# A minibinder against a TetR family regulator

The target was a TetR family transcriptional regulator from Bacillota.

Target sequence: MKHKNVTNEMIRDYVVEALLILMHTKDYNNITIGQITEKAGVNRSTYYRNFDSKEDIIRRFYARLLEKSLDSMDENVKASTRSYLRVHFNTFYEKKDELLLIHKAGLSYLLLDVLNMIFIDKQHLEHDFIKEISVYYHTGGIFNSFLLWFEKGMSISPDDFASICAEIYPSEKKPMLPILLQKKNK

Starting binder sequence: MELEEAEEKYEKEQKKVEKIKKKYRKKIIEFLMEIKREYPDEDLDPFDGEISAFLILIRKAGDLSAEEVEKLFKKEFQKLKKKIRKYFKKLEE

This is the structural model for those sequences.
Amino acid sequence: MKHKNVTNEMIRDYVVEALLILMHTKDYNNITIGQITEKAGVNRSTYYRNFDSKEDIIRRFYARLLEKSLDSMDENVKASTRSYLRVHFNTFYEKKDELLLIHKAGLSYLLLDVLNMIFIDKQHLEHDFIKEISVYYHTGGIFNSFLLWFEKGMSISPDDFASICAEIYPSEKKPMLPILLQKKNK
Amino acid sequence: MELEEAEEKYEKEQKKVEKIKKKYRKKIIEFLMEIKREYPDEDLDPFDGEISAFLILIRKAGDLSAEEVEKLFKKEFQKLKKKIRKYFKKLEE
């Protein structure tokens, strides 16, 4: 399905914005669907057509950031790990206040759900369990790197963070576990 | 049964399950609209968690036959409807 109804996408964006506004003044757990729908200007049935839970609203916020950064990349950017990460981290940095708000609410674990959905579903690897484990391991490491960045108040600039991560993250050139996987007579 | 036949049967069964999921998502939306018409001044906030739990049940249902999925959704939807209607009936009293 290449297209979604623009009205549905706008509704989802209104709901995301409403929840984030409410989270500035209310504890997340105390925010009701009625409060969200009133703030967003949508009725409850429209809300339930688009979201199964409040957590799905946060997942959509993260998914939109990842989609925005991926959509902005051309092939030259994707060919370089550093450039690839710079685009992602700069896109996230534009929403620093919202990301830190979500982090303070204890909801950053929902980013892992979204990373798994995007990277693992797209890289479904039949008959290659080592590749599958490697993708899960890499996605987990990326997630934990985001958590540290959030915990530090995102005080490291996105360009510096990208440079550090590009030197550290595993790649085909430097797997995190090459010795354990290559132990046979090497 | 050969592997290709088993895979085709599985895929056909999963298409039936997806139809049932769409059916029950429509049913709960229609029910919520019905409640709003019957009780326009009342709020469903007390049931936010239970409505969400049912929607999540629909999304996550898998590894069941279409018959099993339909029985599960019918049972859980009837339980949800009865609880919501009992609540609003007590408010009329």

Every structure and binding effect described here was computed, and none was measured.

## Along the binder's second helix

We begin with the mutation of binder serine 52 to alanine, which made predicted binding far weaker. The serine had hydrogen-bonded to the backbone of target Asp52 and rested against target Ser53. With alanine, the model could not place the binder reliably. Alanine lacks a hydroxyl, so a small polar group may matter here.

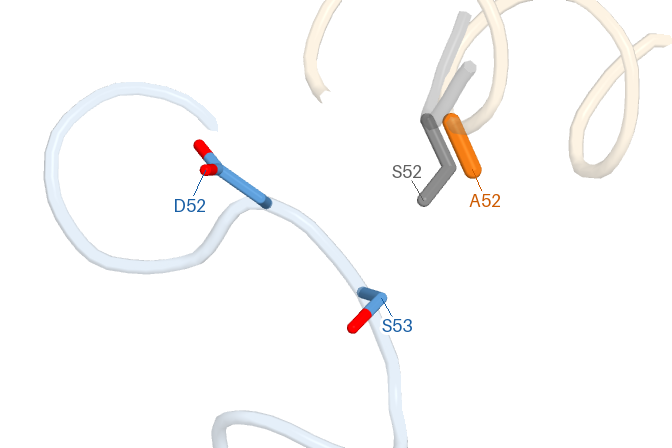
Binder serine 52 to alanine near target Asp52 and Ser53, with the old side chain in gray, the new one in orange and target residues in blue. Throughout, dashed lines are the polar contacts of just the one model drawn; the description keeps to bonds found in a majority of the models.

Changing binder aspartate 48 to glutamate was strongly disfavored by the calculation. The aspartate had formed a salt bridge with target Arg44, lain against target Ile33 and hydrogen-bonded to that residue's backbone. Glutamate kept only the packing. The charge was the same, so the extra methylene probably put the carboxylate in the wrong place.

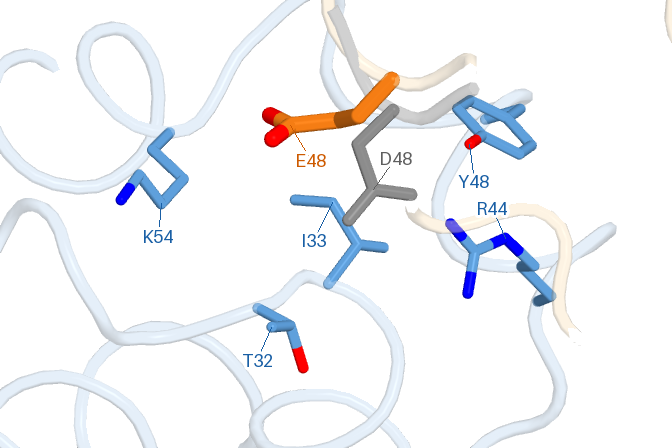
Binder aspartate 48 to glutamate, with target Ile33, Arg44 and Tyr48.

The mutant taking binder leucine 44 to glutamine was about level by the score. Both side chains lay against target Arg44, suggesting that this contact did not require a hydrophobic residue. Elsewhere, binder Met33 left target Ser45, and binder Asp48 lost its hydrogen bond to the target Ile33 backbone. The parent sequence was retained.

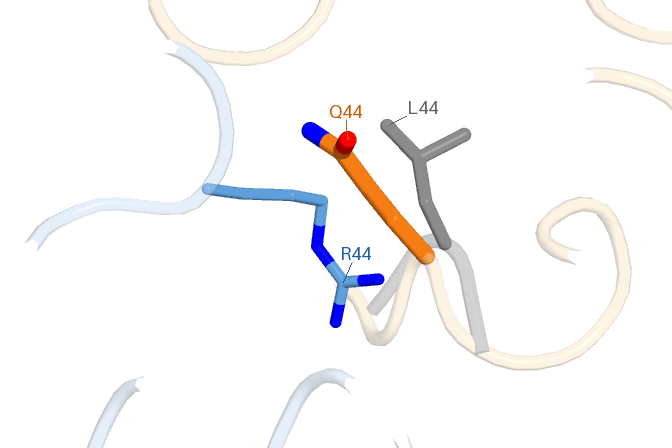
Binder leucine 44 to glutamine, beside target Arg44.

## Where the two helices meet target Arg44 and Tyr48

On the first helix, changing binder arginine 25 to isoleucine made the design much less likely to bind, by the model. The arginine had reached both the backbone of target Tyr48, with a hydrogen bond, and target Asp52, with a salt bridge. Isoleucine can supply neither, which may explain why no dependable binding arrangement emerged.

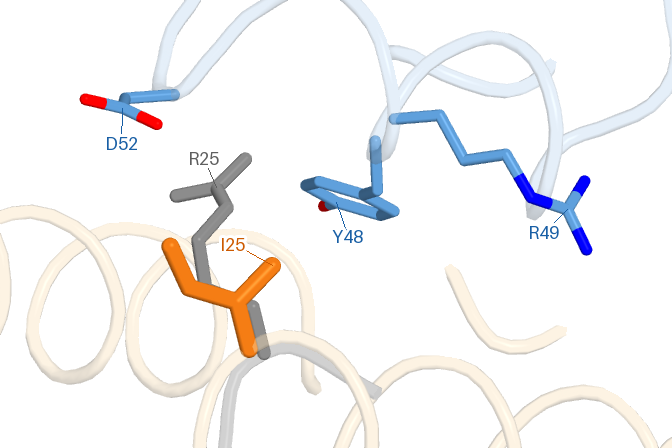
Binder arginine 25 to isoleucine, with target Tyr48, Arg49 and Asp52.

Back on the second helix, the mutation of binder aspartate 48 to serine was far inferior by the score. The position of the binder became uncertain. Serine is polar, but it is short and uncharged, and presumably could not replace the aspartate's pairing with target Arg44.

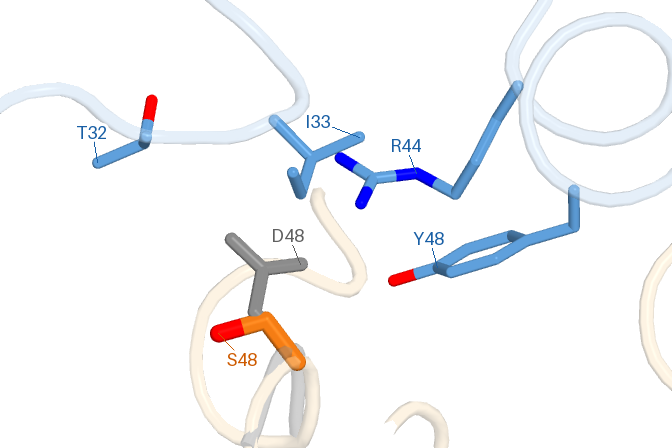
Binder aspartate 48 to serine, laid onto the parent's pose near target Ile33, Arg44 and Tyr48.

With binder lysine 36 changed to glutamate, predicted binding was stronger. The lysine, on the first helix, had made no lasting contact. Glutamate nestled against target Asn43 and Ser45, hydrogen-bonding to the Ser45 side chain and the backbones of target Arg44 and Ser45. Those residues begin a helix, where exposed backbone NH groups and a partial positive charge would be expected to welcome a carboxylate.

Meanwhile, binder Met33 left target Ser45, and binder Asp48 gave up its bond to the target Ile33 backbone while its own backbone bonded to target Tyr48. This mutant became the parent sequence.

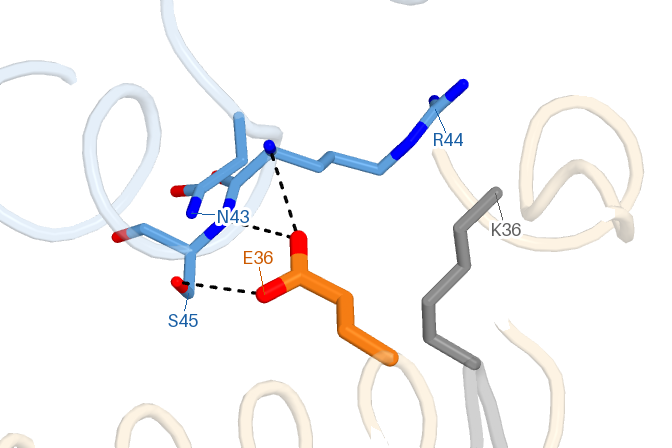
Binder lysine 36 to glutamate, with target Asn43, Arg44 and Ser45.

Changing binder leucine 44 to phenylalanine was neither favored nor disfavored by the calculation, and it was not adopted. The ring leaned on target Arg44 as leucine had. With glutamine also tolerated, this position seemed indifferent to the kind of surface it offered.

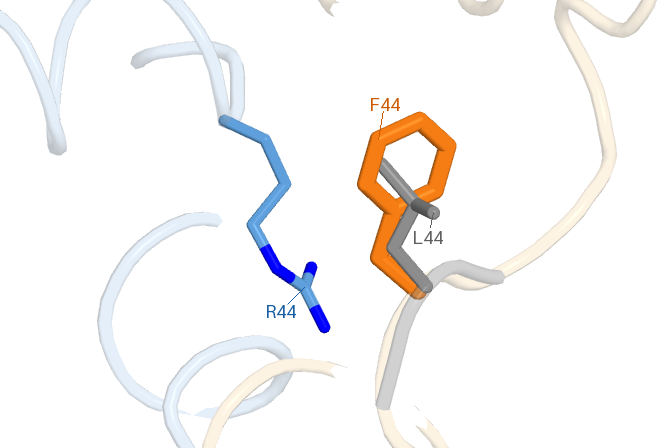
Binder leucine 44 to phenylalanine, beside target Arg44.

## From the target's Asp52 loop to Ile33

The mutant taking binder serine 52 to arginine was much less likely to bind, by the model. Arginine touched target Ser53 and formed a salt bridge with target Glu55. However, the serine's hydrogen bond to the target Asp52 backbone disappeared, as did the bond from the binder Asp48 backbone to target Tyr48. The long side chain may have disturbed a close fit, at a cost the salt bridge could not repay.

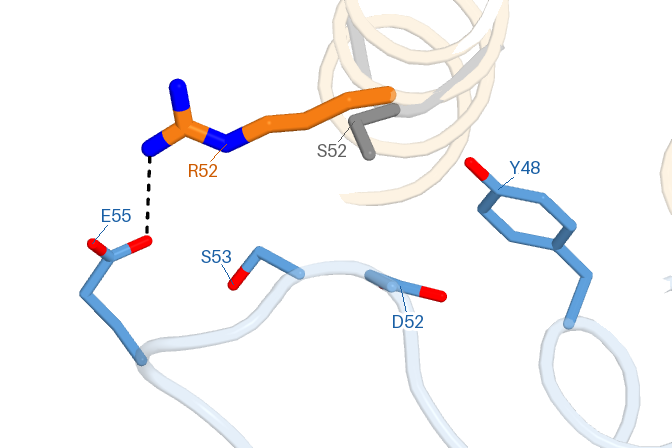
Binder serine 52 to arginine, with target Asp52, Ser53 and Glu55.

Changing binder serine 52 to threonine left predicted binding about the same, so serine stayed. Threonine rested on target Ser53 without the hydrogen bond to target Asp52, and binder Asp45 lost touch with target Thr32. That hydrogen bond was therefore not essential. The results at this position suggest a preference for a small, hydroxyl-bearing side chain, though the contacts do not fully explain it.

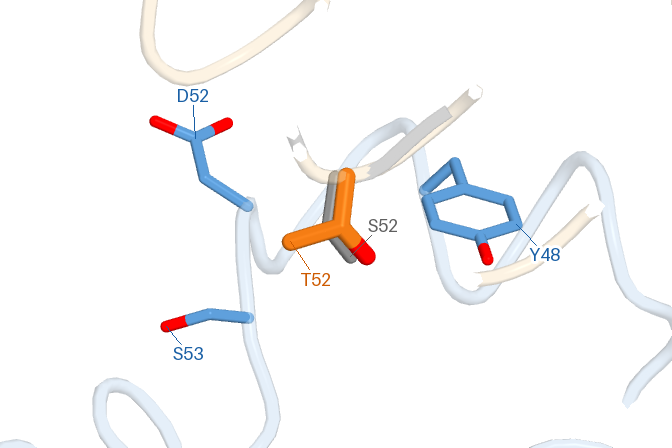
Binder serine 52 to threonine, with target Tyr48, Asp52 and Ser53.

The calculation strongly disfavored the mutation of binder aspartate 48 to proline. In this parent, the aspartate lay against target Ile33 and Arg44, formed a salt bridge with Arg44, and bonded to target Tyr48 through both side chain and backbone. Proline only grazed Ile33 and Tyr48. It has neither a charge nor a backbone NH, which probably accounts for the damage. Binder Arg59 moved away from the like-charged target Arg59, but that did not rescue the design.

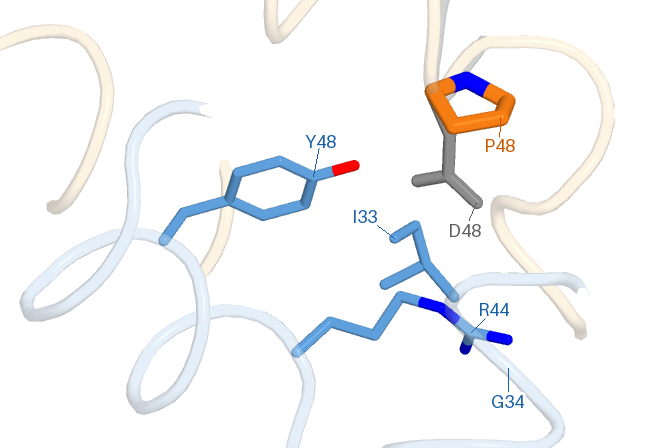
Binder aspartate 48 to proline, with target Ile33, Arg44 and Tyr48.

Predicted binding was far weaker when binder leucine 55 was changed to glutamate. The leucine had sat against target Tyr48 and Asp52, whereas the mutant yielded no trustworthy complex. A likely reason is that glutamate removed nonpolar cover from the tyrosine ring while bringing a negative charge next to an aspartate.

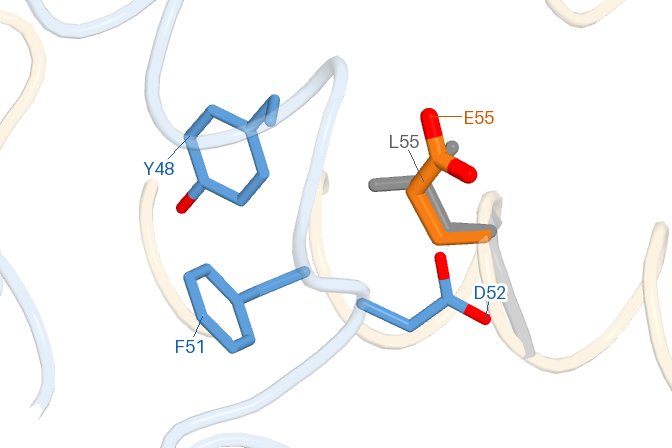
Binder leucine 55 to glutamate, laid onto the parent's pose near target Tyr48, Phe51 and Asp52.

The mutant taking binder aspartate 45 to glutamate was about as likely to bind as the parent, by the model, and was set aside. The aspartate had hydrogen-bonded to target Thr32 and the target Gly34 backbone, and formed a salt bridge with target Arg44. Glutamate merely rested on Thr32. Those polar contacts apparently contributed little overall, in contrast to position 48, where the same mutation had been costly.

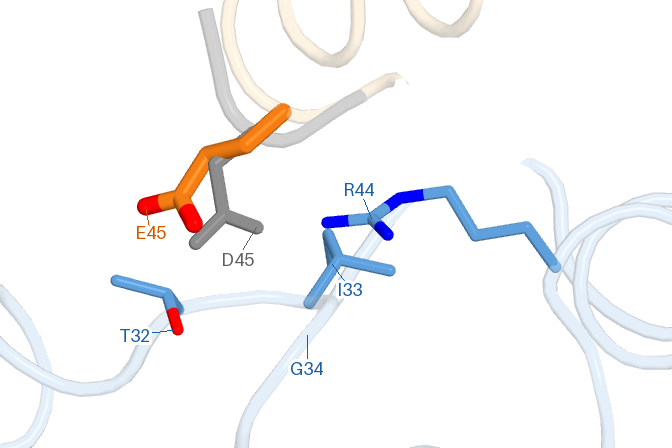
Binder aspartate 45 to glutamate, with target Thr32, Gly34 and Arg44.

## Around target Tyr48 and Ser53

Changing binder isoleucine 51 to valine made little difference by the score, and the parent sequence stood. Valine still lay against target Tyr48, so the smaller hydrophobic side chain seemed sufficient. The first helix's contacts shifted: binder Ile29 and Met33 met target Ser45, while binder Glu36 traded its backbone hydrogen bonds and its packing on target Asn43 for a salt bridge with target Arg44.

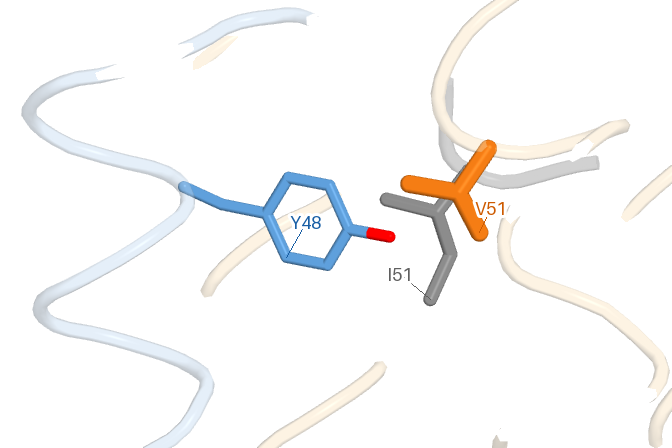
Binder isoleucine 51 to valine, beside target Tyr48.

The mutation of binder isoleucine 56 to asparagine was disfavored by the calculation. Isoleucine had only brushed target Asp52 and Ser53, and asparagine brushed only Asp52. Such faint contacts do not explain the result. Asparagine is a poorer helix former, so the cost may have arisen within the binder.

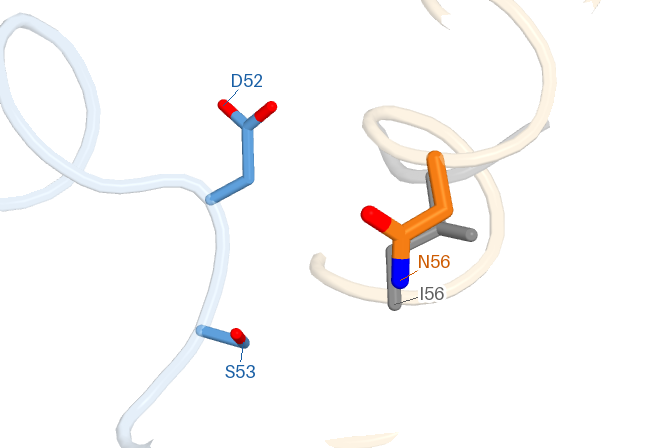
Binder isoleucine 56 to asparagine, with target Asp52 and Ser53.

## Beside target Ile33 and Arg44

With binder aspartate 48 changed to histidine, predicted binding was weaker. Histidine preserved the packing on target Ile33 and a hydrogen bond to target Tyr48, which may have limited the loss. It made no contact with target Arg44, however, again pointing to the value of the aspartate's salt bridge.

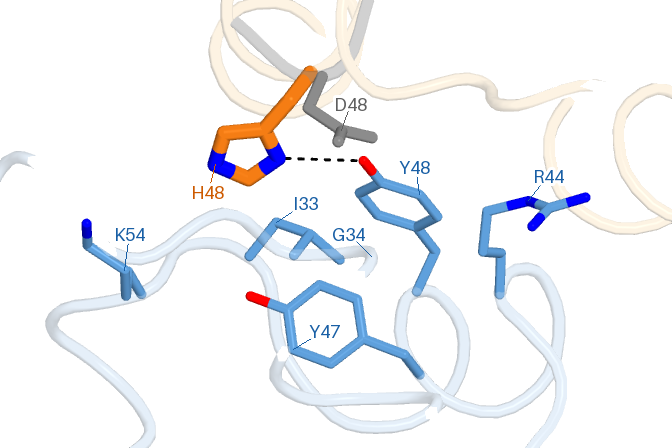
Binder aspartate 48 to histidine, with target Ile33, Arg44 and Tyr48.

The mutant taking binder aspartate 48 to glutamine was inferior by the score. Glutamine lay against target Thr32 and Ile33 and hydrogen-bonded to the Ile33 backbone, but lost the links to target Arg44 and Tyr48. The binder's and target's Arg59 side chains also parted. Every replacement at position 48 was disfavored, and none showed the salt bridge, suggesting that both the charge and the short reach of aspartate mattered.

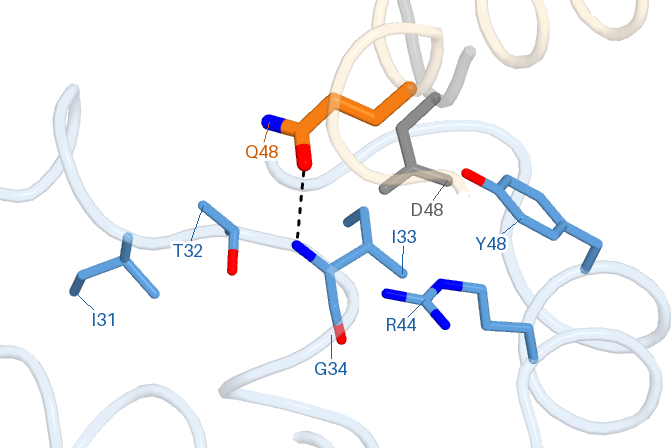
Binder aspartate 48 to glutamine, with target Thr32, Ile33, Arg44 and Tyr48.

Changing binder aspartate 43 to tyrosine was favored by the calculation. The aspartate, on the second helix, had formed a salt bridge with target Arg44, while tyrosine made no persistent target contact. Instead, binder Asp41 engaged Arg44 through packing, a salt bridge and a hydrogen bond from its own backbone. Binder Asp45 let go of target Thr32 and Gly34. The gain seems indirect: removing one acid from a crowded acidic stretch may have let its neighbor settle against the arginine. This mutation was carried forward.

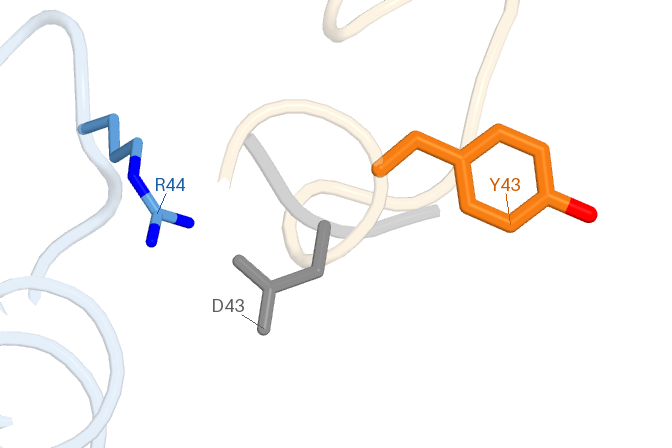
Binder aspartate 43 to tyrosine, near target Arg44.

## The resulting design and what the target wants

The best design carried two mutations, lysine 36 to glutamate and aspartate 43 to tyrosine. Its predicted binding was stronger than that of the starting binder, and its interface was modelled with confidence.

Final binder sequence: MELEEAEEKYEKEQKKVEKIKKKYRKKIIEFLMEIEREYPDEYLDPFDGEISAFLILIRKAGDLSAEEVEKLFKKEFQKLKKKIRKYFKKLEE

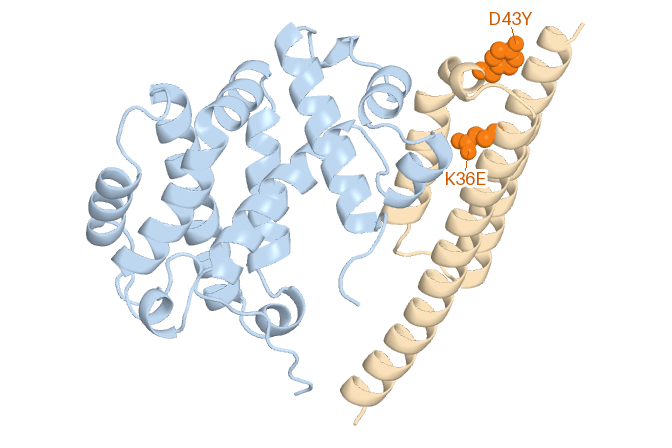
The whole final complex, with the target in pale blue, the binder in pale orange and the side chains that differ from the start as orange spheres.

The predictions favored well-placed acids around target Arg44. Binder position 48 needed aspartate, with even glutamate a poor substitute. Glutamate at binder position 36 suited target Asn43, Arg44 and Ser45. Binder Asp41 and Asp45 also paired with the arginine, yet tyrosine was preferred at position 43, so placement appeared to matter more than the number of acids.

Around target Tyr48, the modelled binder offered a hydrophobic surface made of Ile29, Leu32, Ile51 and Leu55. Valine served equally well at position 51, but glutamate at position 55 was strongly disfavored. Toward target Asp52, the predictions favored keeping binder Arg25, along with serine or threonine at binder position 52. Binder Arg59 paired with target Asp52 and Asp56, although it was never varied.

There was room for variation at binder positions 44 and 45. The changes to avoid, by these predictions, were replacing binder Asp48, removing the charge of binder Arg25, and putting alanine or arginine at position 52, an acid at position 55 or asparagine at position 56.